# Side-chain swaps in a nanobody against glutathione S-transferase

The target is glutathione S-transferase from Litoreibacter.

Target sequence: MEWRLPAFKGLRYTGEMYEIYSVDHSLYCAKLRLALRTKGVAWRDIPPTSDYLARVPTGNLPALVDGDLTLTDSEAIAEYLEEKHPSPAMLPTGLIPRAKCRELSRFHDTRLEPALRLLFSNVDPATRSGSEVEEAHAGITKRLTALSALLDQSPLPRDRLWLCDCGLIVTLEWLNIMERHSVLPALHWSGTVRSYRAQMATLPDVTQELTSYRPHMYEWMQSKGAVERKP

Starting nanobody, numbered sequentially along the chain: QWQLVESGGGLVQAGGSLRLSCTASGFFSRFNGFGWYRQTAGNEREWVAFIPKRGETSYADSVKGRFTISRDNAKNTVYLQMNSLKPEDTAVYYCATLYYEGYRLYEYWGQGTPVTVSS

Every structure and outcome here is computed, and none rests on a binding measurement.

## Trial 1: F50L and R54K

Q: What do F50L and R54K, both in CDR2, do to the starting design?

A: They give a predicted loss. Neither design can be placed reliably on the target, so contacts cannot explain it. The start remains the template, meaning the best design so far.

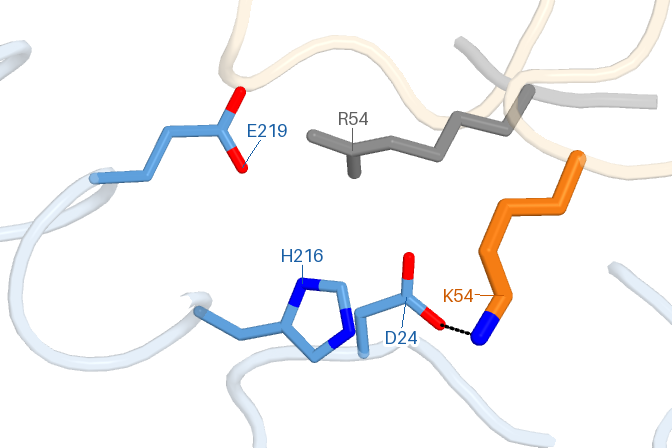
R54K near target D24, H216 and E219, with the old side chain gray, the new one orange and target residues blue. Only one of the repeated predictions is pictured each time, with dashes for its possible hydrogen bonds; the text goes by what most predictions agree on, which may be fewer bonds.

## Trial 2: L105I

Q: Does L105I, which moves a side-chain branch in CDR3, matter?

A: It is predicted to weaken binding and is dropped. Again, there is no dependable model of the complex to show why.

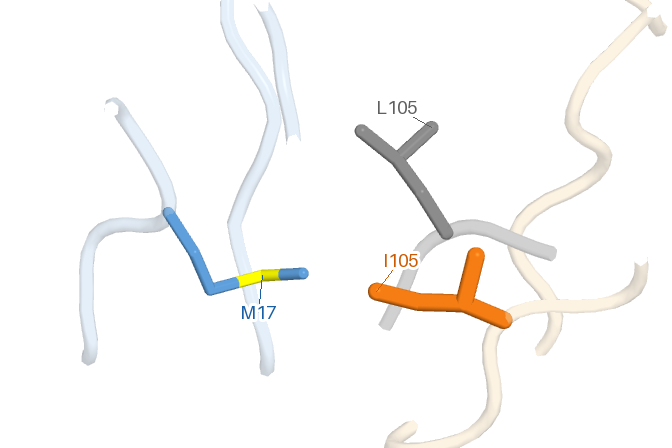
L105I near target M17, with the old binder laid onto the new pose.

## Trial 3: F28D

Q: What happens when F28D trades a CDR1 ring for an acid?

A: The result is a predicted gain. The binder now has a well-defined placement, with its D28 forming a salt bridge to target K224. That charge pairing plausibly helps anchor the loop. F28D enters the template.

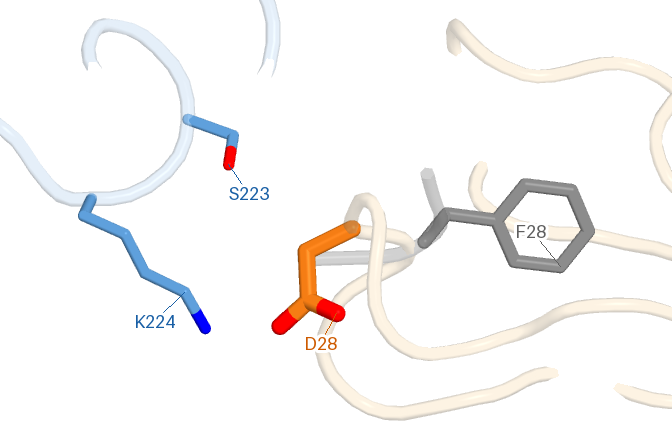
F28D beside target S223 and K224, with the old binder laid onto the new pose.

## Trial 4: R30D and Y103H

Q: How do R30D in CDR1 and Y103H in CDR3 fare together?

A: They bring a large predicted gain, and both are kept. Binder R30 holds a positive charge near target K224, whereas D30 forms a salt bridge with that lysine and hydrogen bonds to target H25 and W220. Nearby, binder D28 and S29 gain contacts with target S223, although binder R54 loses its salt bridge to target E219.

Binder H103, like the tyrosine, rests against target Y28, E113 and R117 and hydrogen bonds to E113 and, backbone to backbone, to L61. It adds a hydrogen bond to target R117. Both relieved repulsion and new bonds may help, but neither swap is tested alone.

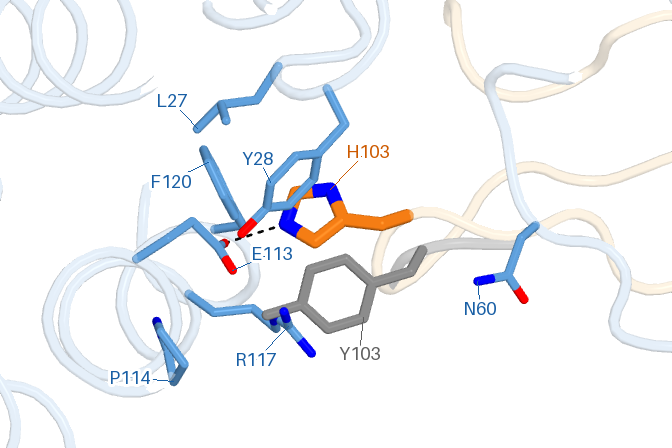
Y103H among target residues including Y28, E113 and R117.

## Trial 5: Y100K

Q: What does Y100K do in CDR3?

A: Predicted binding weakens sharply, so the template stands. Binder Y100 lies against target V23, H25, S26 and L61 and hydrogen bonds to S26. The variant has no reliable placement, perhaps because a flexible, charged chain cannot reproduce that fit.

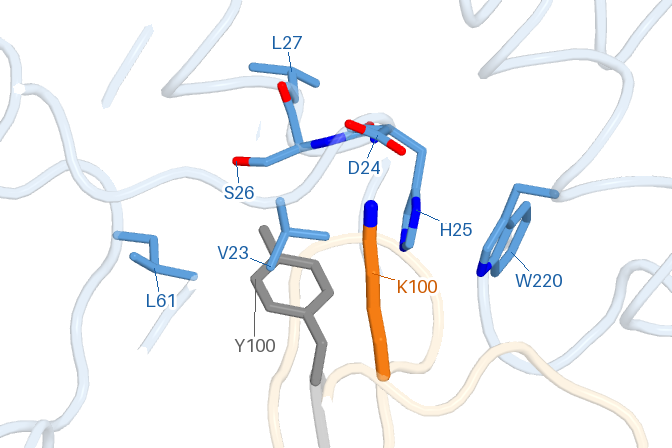
Y100K laid onto the earlier pose, near target V23, H25, S26 and L61.

## Trial 6: R104L and E107Y

Q: What follows from the CDR3 pair R104L and E107Y?

A: A large predicted loss follows, and neither is kept. In the template, binder R104 touches target G59 and hydrogen bonds to the T58 backbone, while binder E107 only grazes target S50 and L53. The variant's placement is uncertain, and neither swap can be singled out.

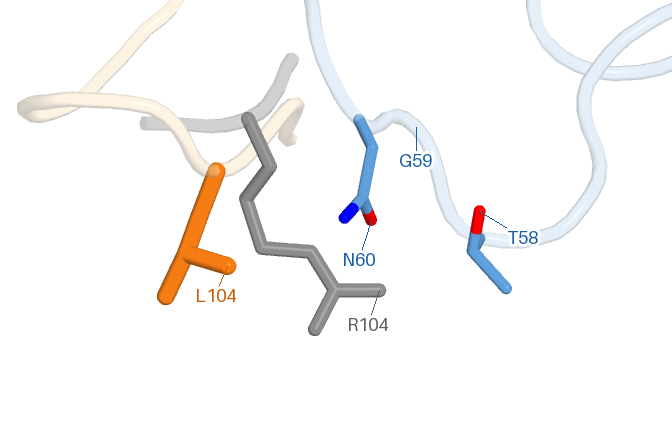
R104L laid onto the earlier pose, near target T58, G59 and N60.

## Trial 7: Y99I

Q: How does the design respond to Y99I in CDR3?

A: It shows a predicted loss, so tyrosine stays. Binder Y99 hydrogen bonds to target K224, while isoleucine lacks a polar group and makes no lasting contact. CDR1 bonds to target S223 and H25 also disappear. These losses apparently outweigh new contacts, including a bond from binder W47 to target S50.

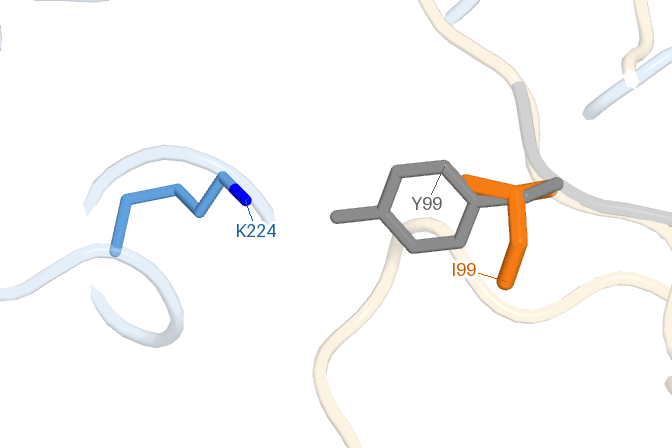
Y99I beside target K224.

## Trial 8: D28K

Q: What does reversing a CDR1 charge with D28K do?

A: It is predicted to weaken binding greatly and is discarded. The salt bridge to target K224 gives way to a glancing contact, and binder S29 loses contacts with target W220 and S223. Repulsion between the lysines is a likely cause.

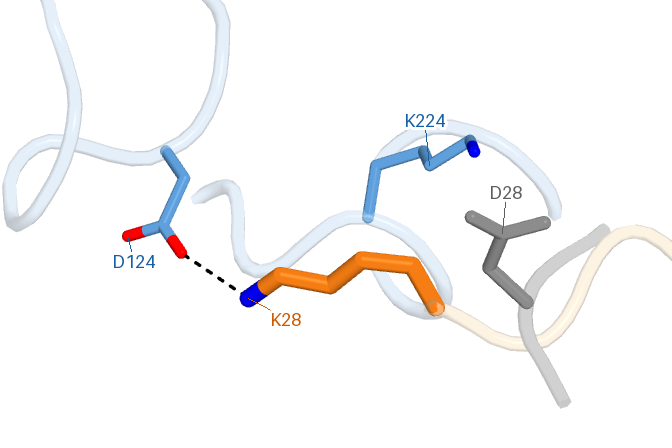
D28K near target D124 and K224, with the old binder laid onto the new pose.

## Trial 9: P52T and R54P

Q: What comes of P52T and R54P in CDR2?

A: They are predicted to strengthen binding, and both join the template. Binder T52 keeps the old proline's contact with target P47. Binder P54 gives up the arginine's salt bridge to target D24 and also settles against P47, while binder L98 gains contact with target L53. A closer nonpolar fit may explain the result, which belongs to the pair.

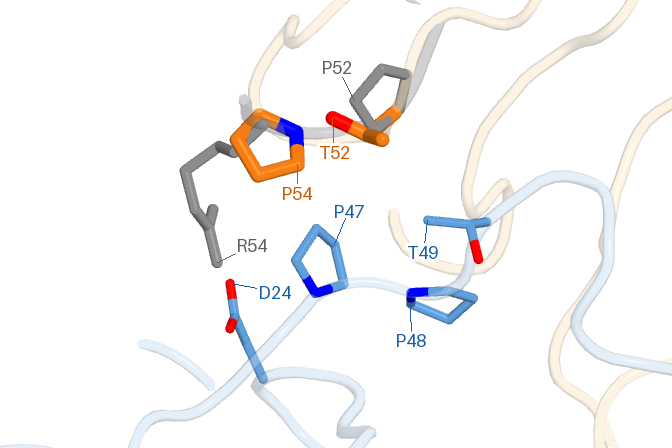
P52T and R54P near target D24, P47, P48 and T49.

## Trial 10: L105F

Q: What is the effect of a larger CDR3 side chain, L105F?

A: It causes a large predicted loss, so leucine stays. Phenylalanine retains the contacts with target P48, Y52 and L61 and the backbone bond to G59, and also reaches V23. However, binder D28 and S29 lose contacts at target W220 and S223, suggesting that the bulk shifts the binder at CDR1's expense.

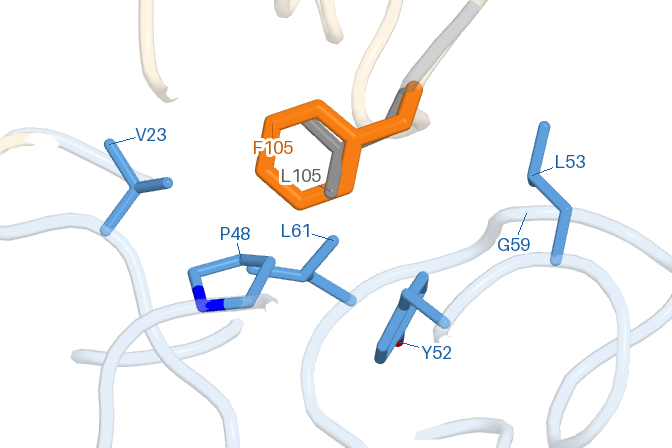
L105F among target V23, P48, Y52, L53, G59 and L61.

## Trial 11: Y100F

Q: What happens when Y100F removes a hydroxyl from CDR3?

A: Predicted binding falls steeply, and the template is unchanged. Phenylalanine cannot make the tyrosine's hydrogen bond to target S26, and the binder's placement becomes uncertain. Together with Y100K, this suggests that the site wants a precisely held hydroxyl.

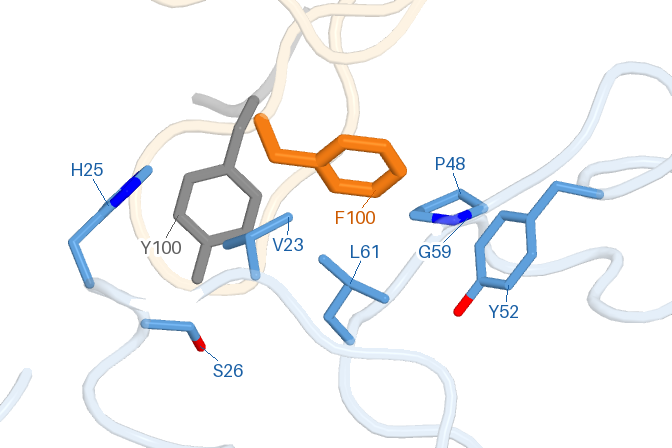
Y100F among target residues including V23, H25, S26 and L61.

## Trial 12: F50S and H103W

Q: How do F50S in CDR2 and H103W in CDR3 compare with the template?

A: They produce a large predicted loss and are set aside. At binder position 50, serine replaces the ring's contacts with target T49 and S50 with a hydrogen bond to the latter. Binder W103 additionally reaches target S26, L27 and F120 but lacks histidine's bond to R117. CDR1 contacts also thin out. Either swap could be responsible.

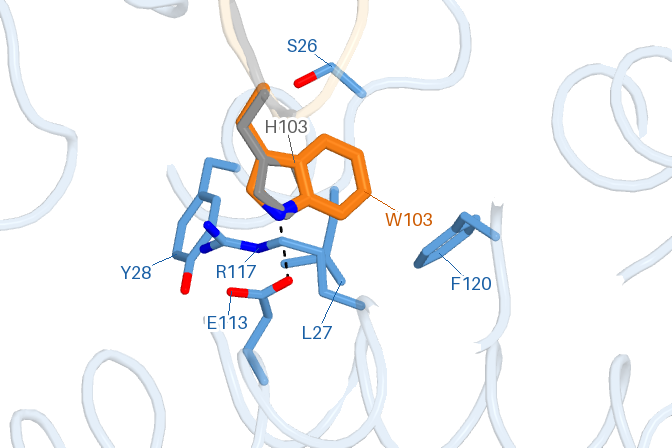
H103W among target S26, L27, Y28, E113, R117 and F120.

## Trial 13: L98H and L105R

Q: What if L98H and L105R make CDR3 more polar?

A: Binding is predicted to be far weaker, so both leucines remain. In the template, binder L98 meets target P48 and L53, and binder L105 meets target P48, Y52 and L61. The variant cannot be placed with confidence, and this largely nonpolar patch probably suits polar replacements poorly.

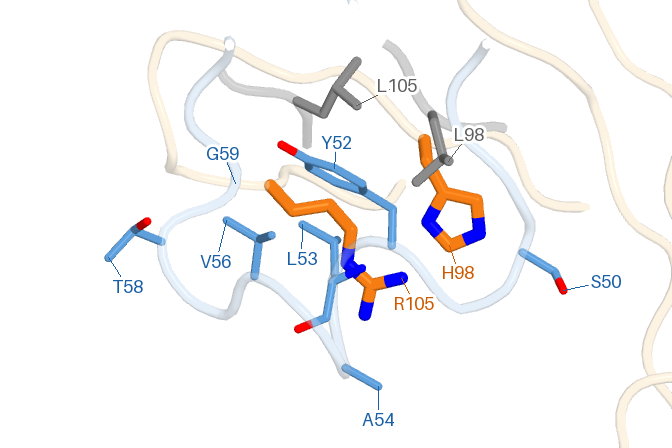
L98H and L105R laid onto the earlier pose, near target Y52, L53 and G59.

## Trial 14: F50L and R104Y

Q: Where do F50L in CDR2 and R104Y in CDR3 lead?

A: They lead to a large predicted loss, and the template holds. Binder L50 keeps contact with target T49 but not target S50, which also loses binder W47 while gaining a bond from binder Y37. Binder Y104 extends the arginine's contact with target G59 to T58 and N60. These mixed changes do not clearly explain the loss.

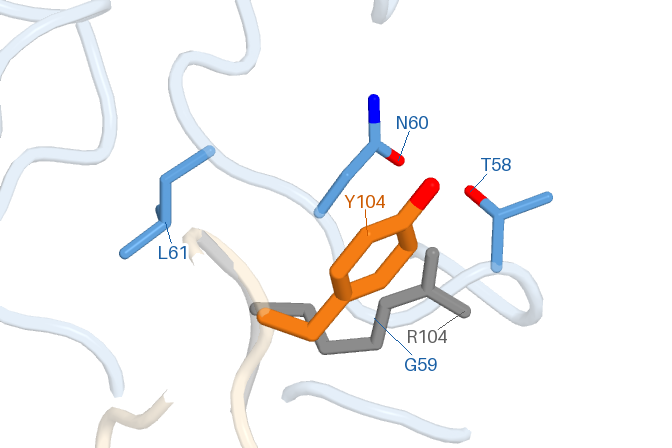
R104Y beside target T58, G59, N60 and L61.

## Trial 15: T52W

Q: How does T52W fare in CDR2?

A: It is predicted to weaken binding markedly and is not kept. Binder T52 sits against target P47, whereas the variant has no trustworthy placement. Proline and threonine both fit here, so tryptophan may simply be too big.

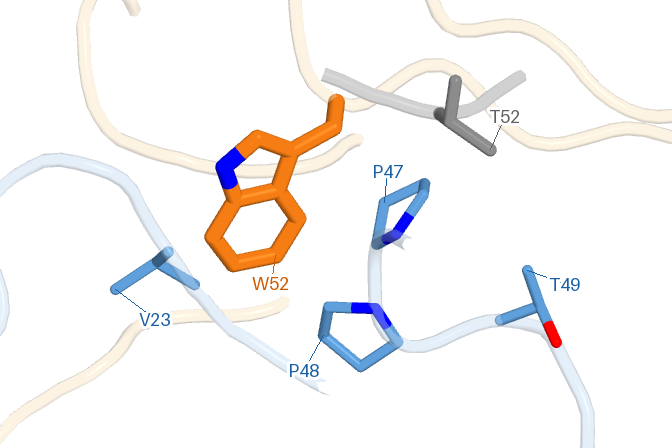
T52W near target V23, P47, P48 and T49.

## Trial 16: D28E and L105F

Q: What results from combining D28E in CDR1 with L105F in CDR3?

A: The pair gives a large predicted loss and is dropped. Binder E28 only brushes target S223 and K224, without aspartate's salt bridge. Binder F105 again reaches target V23 as CDR1 contacts fall away. Because L105F alone already costs heavily, the share due to D28E is unknown.

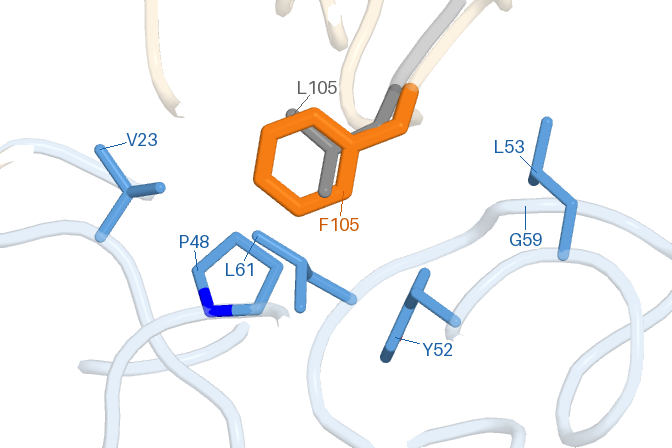
L105F among target V23, P48, Y52, L53, G59 and L61.

## What this target wants

The best design carries F28D, R30D, P52T, R54P and Y103H, for a large predicted gain over the start and a confidently modelled interface.

Final sequence: QWQLVESGGGLVQAGGSLRLSCTASGFDSDFNGFGWYRQTAGNEREWVAFITKPGETSYADSVKGRFTISRDNAKNTVYLQMNSLKPEDTAVYYCATLYYEGHRLYEYWGQGTPVTVSS

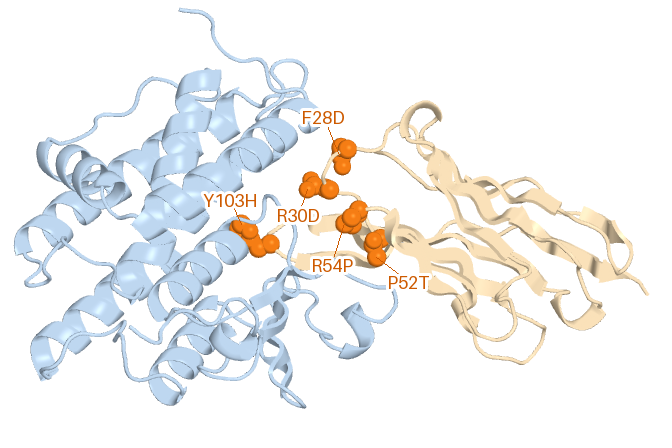
The final complex, with the target pale blue, the binder pale orange and side chains that differ from the start as orange spheres.

In CDR1, the predictions favor aspartates at 28 and 30 facing target K224, with binder S29 against target W220 and S223. In CDR2, they favor compact residues at 52 and 54 beside target P47. Binder F50 is retained, though its replacements are tested only in pairs.

In CDR3, they favor tyrosines at 99 and 100, bonding to target K224 and S26 respectively, and leucines at 98 and 105 on the nonpolar patch around target P48. The favored design also has binder H103 bonding to target E113 and R117, and binder R104 against target G59.

The predictions argue against positive charge near target K224, loss of the hydroxyl at binder position 100, polar replacements for the leucine pair, and bulky rings at binder positions 52 and 105. Extra contact at one position is not expected to help when it comes at the cost of CDR1's hold on the target.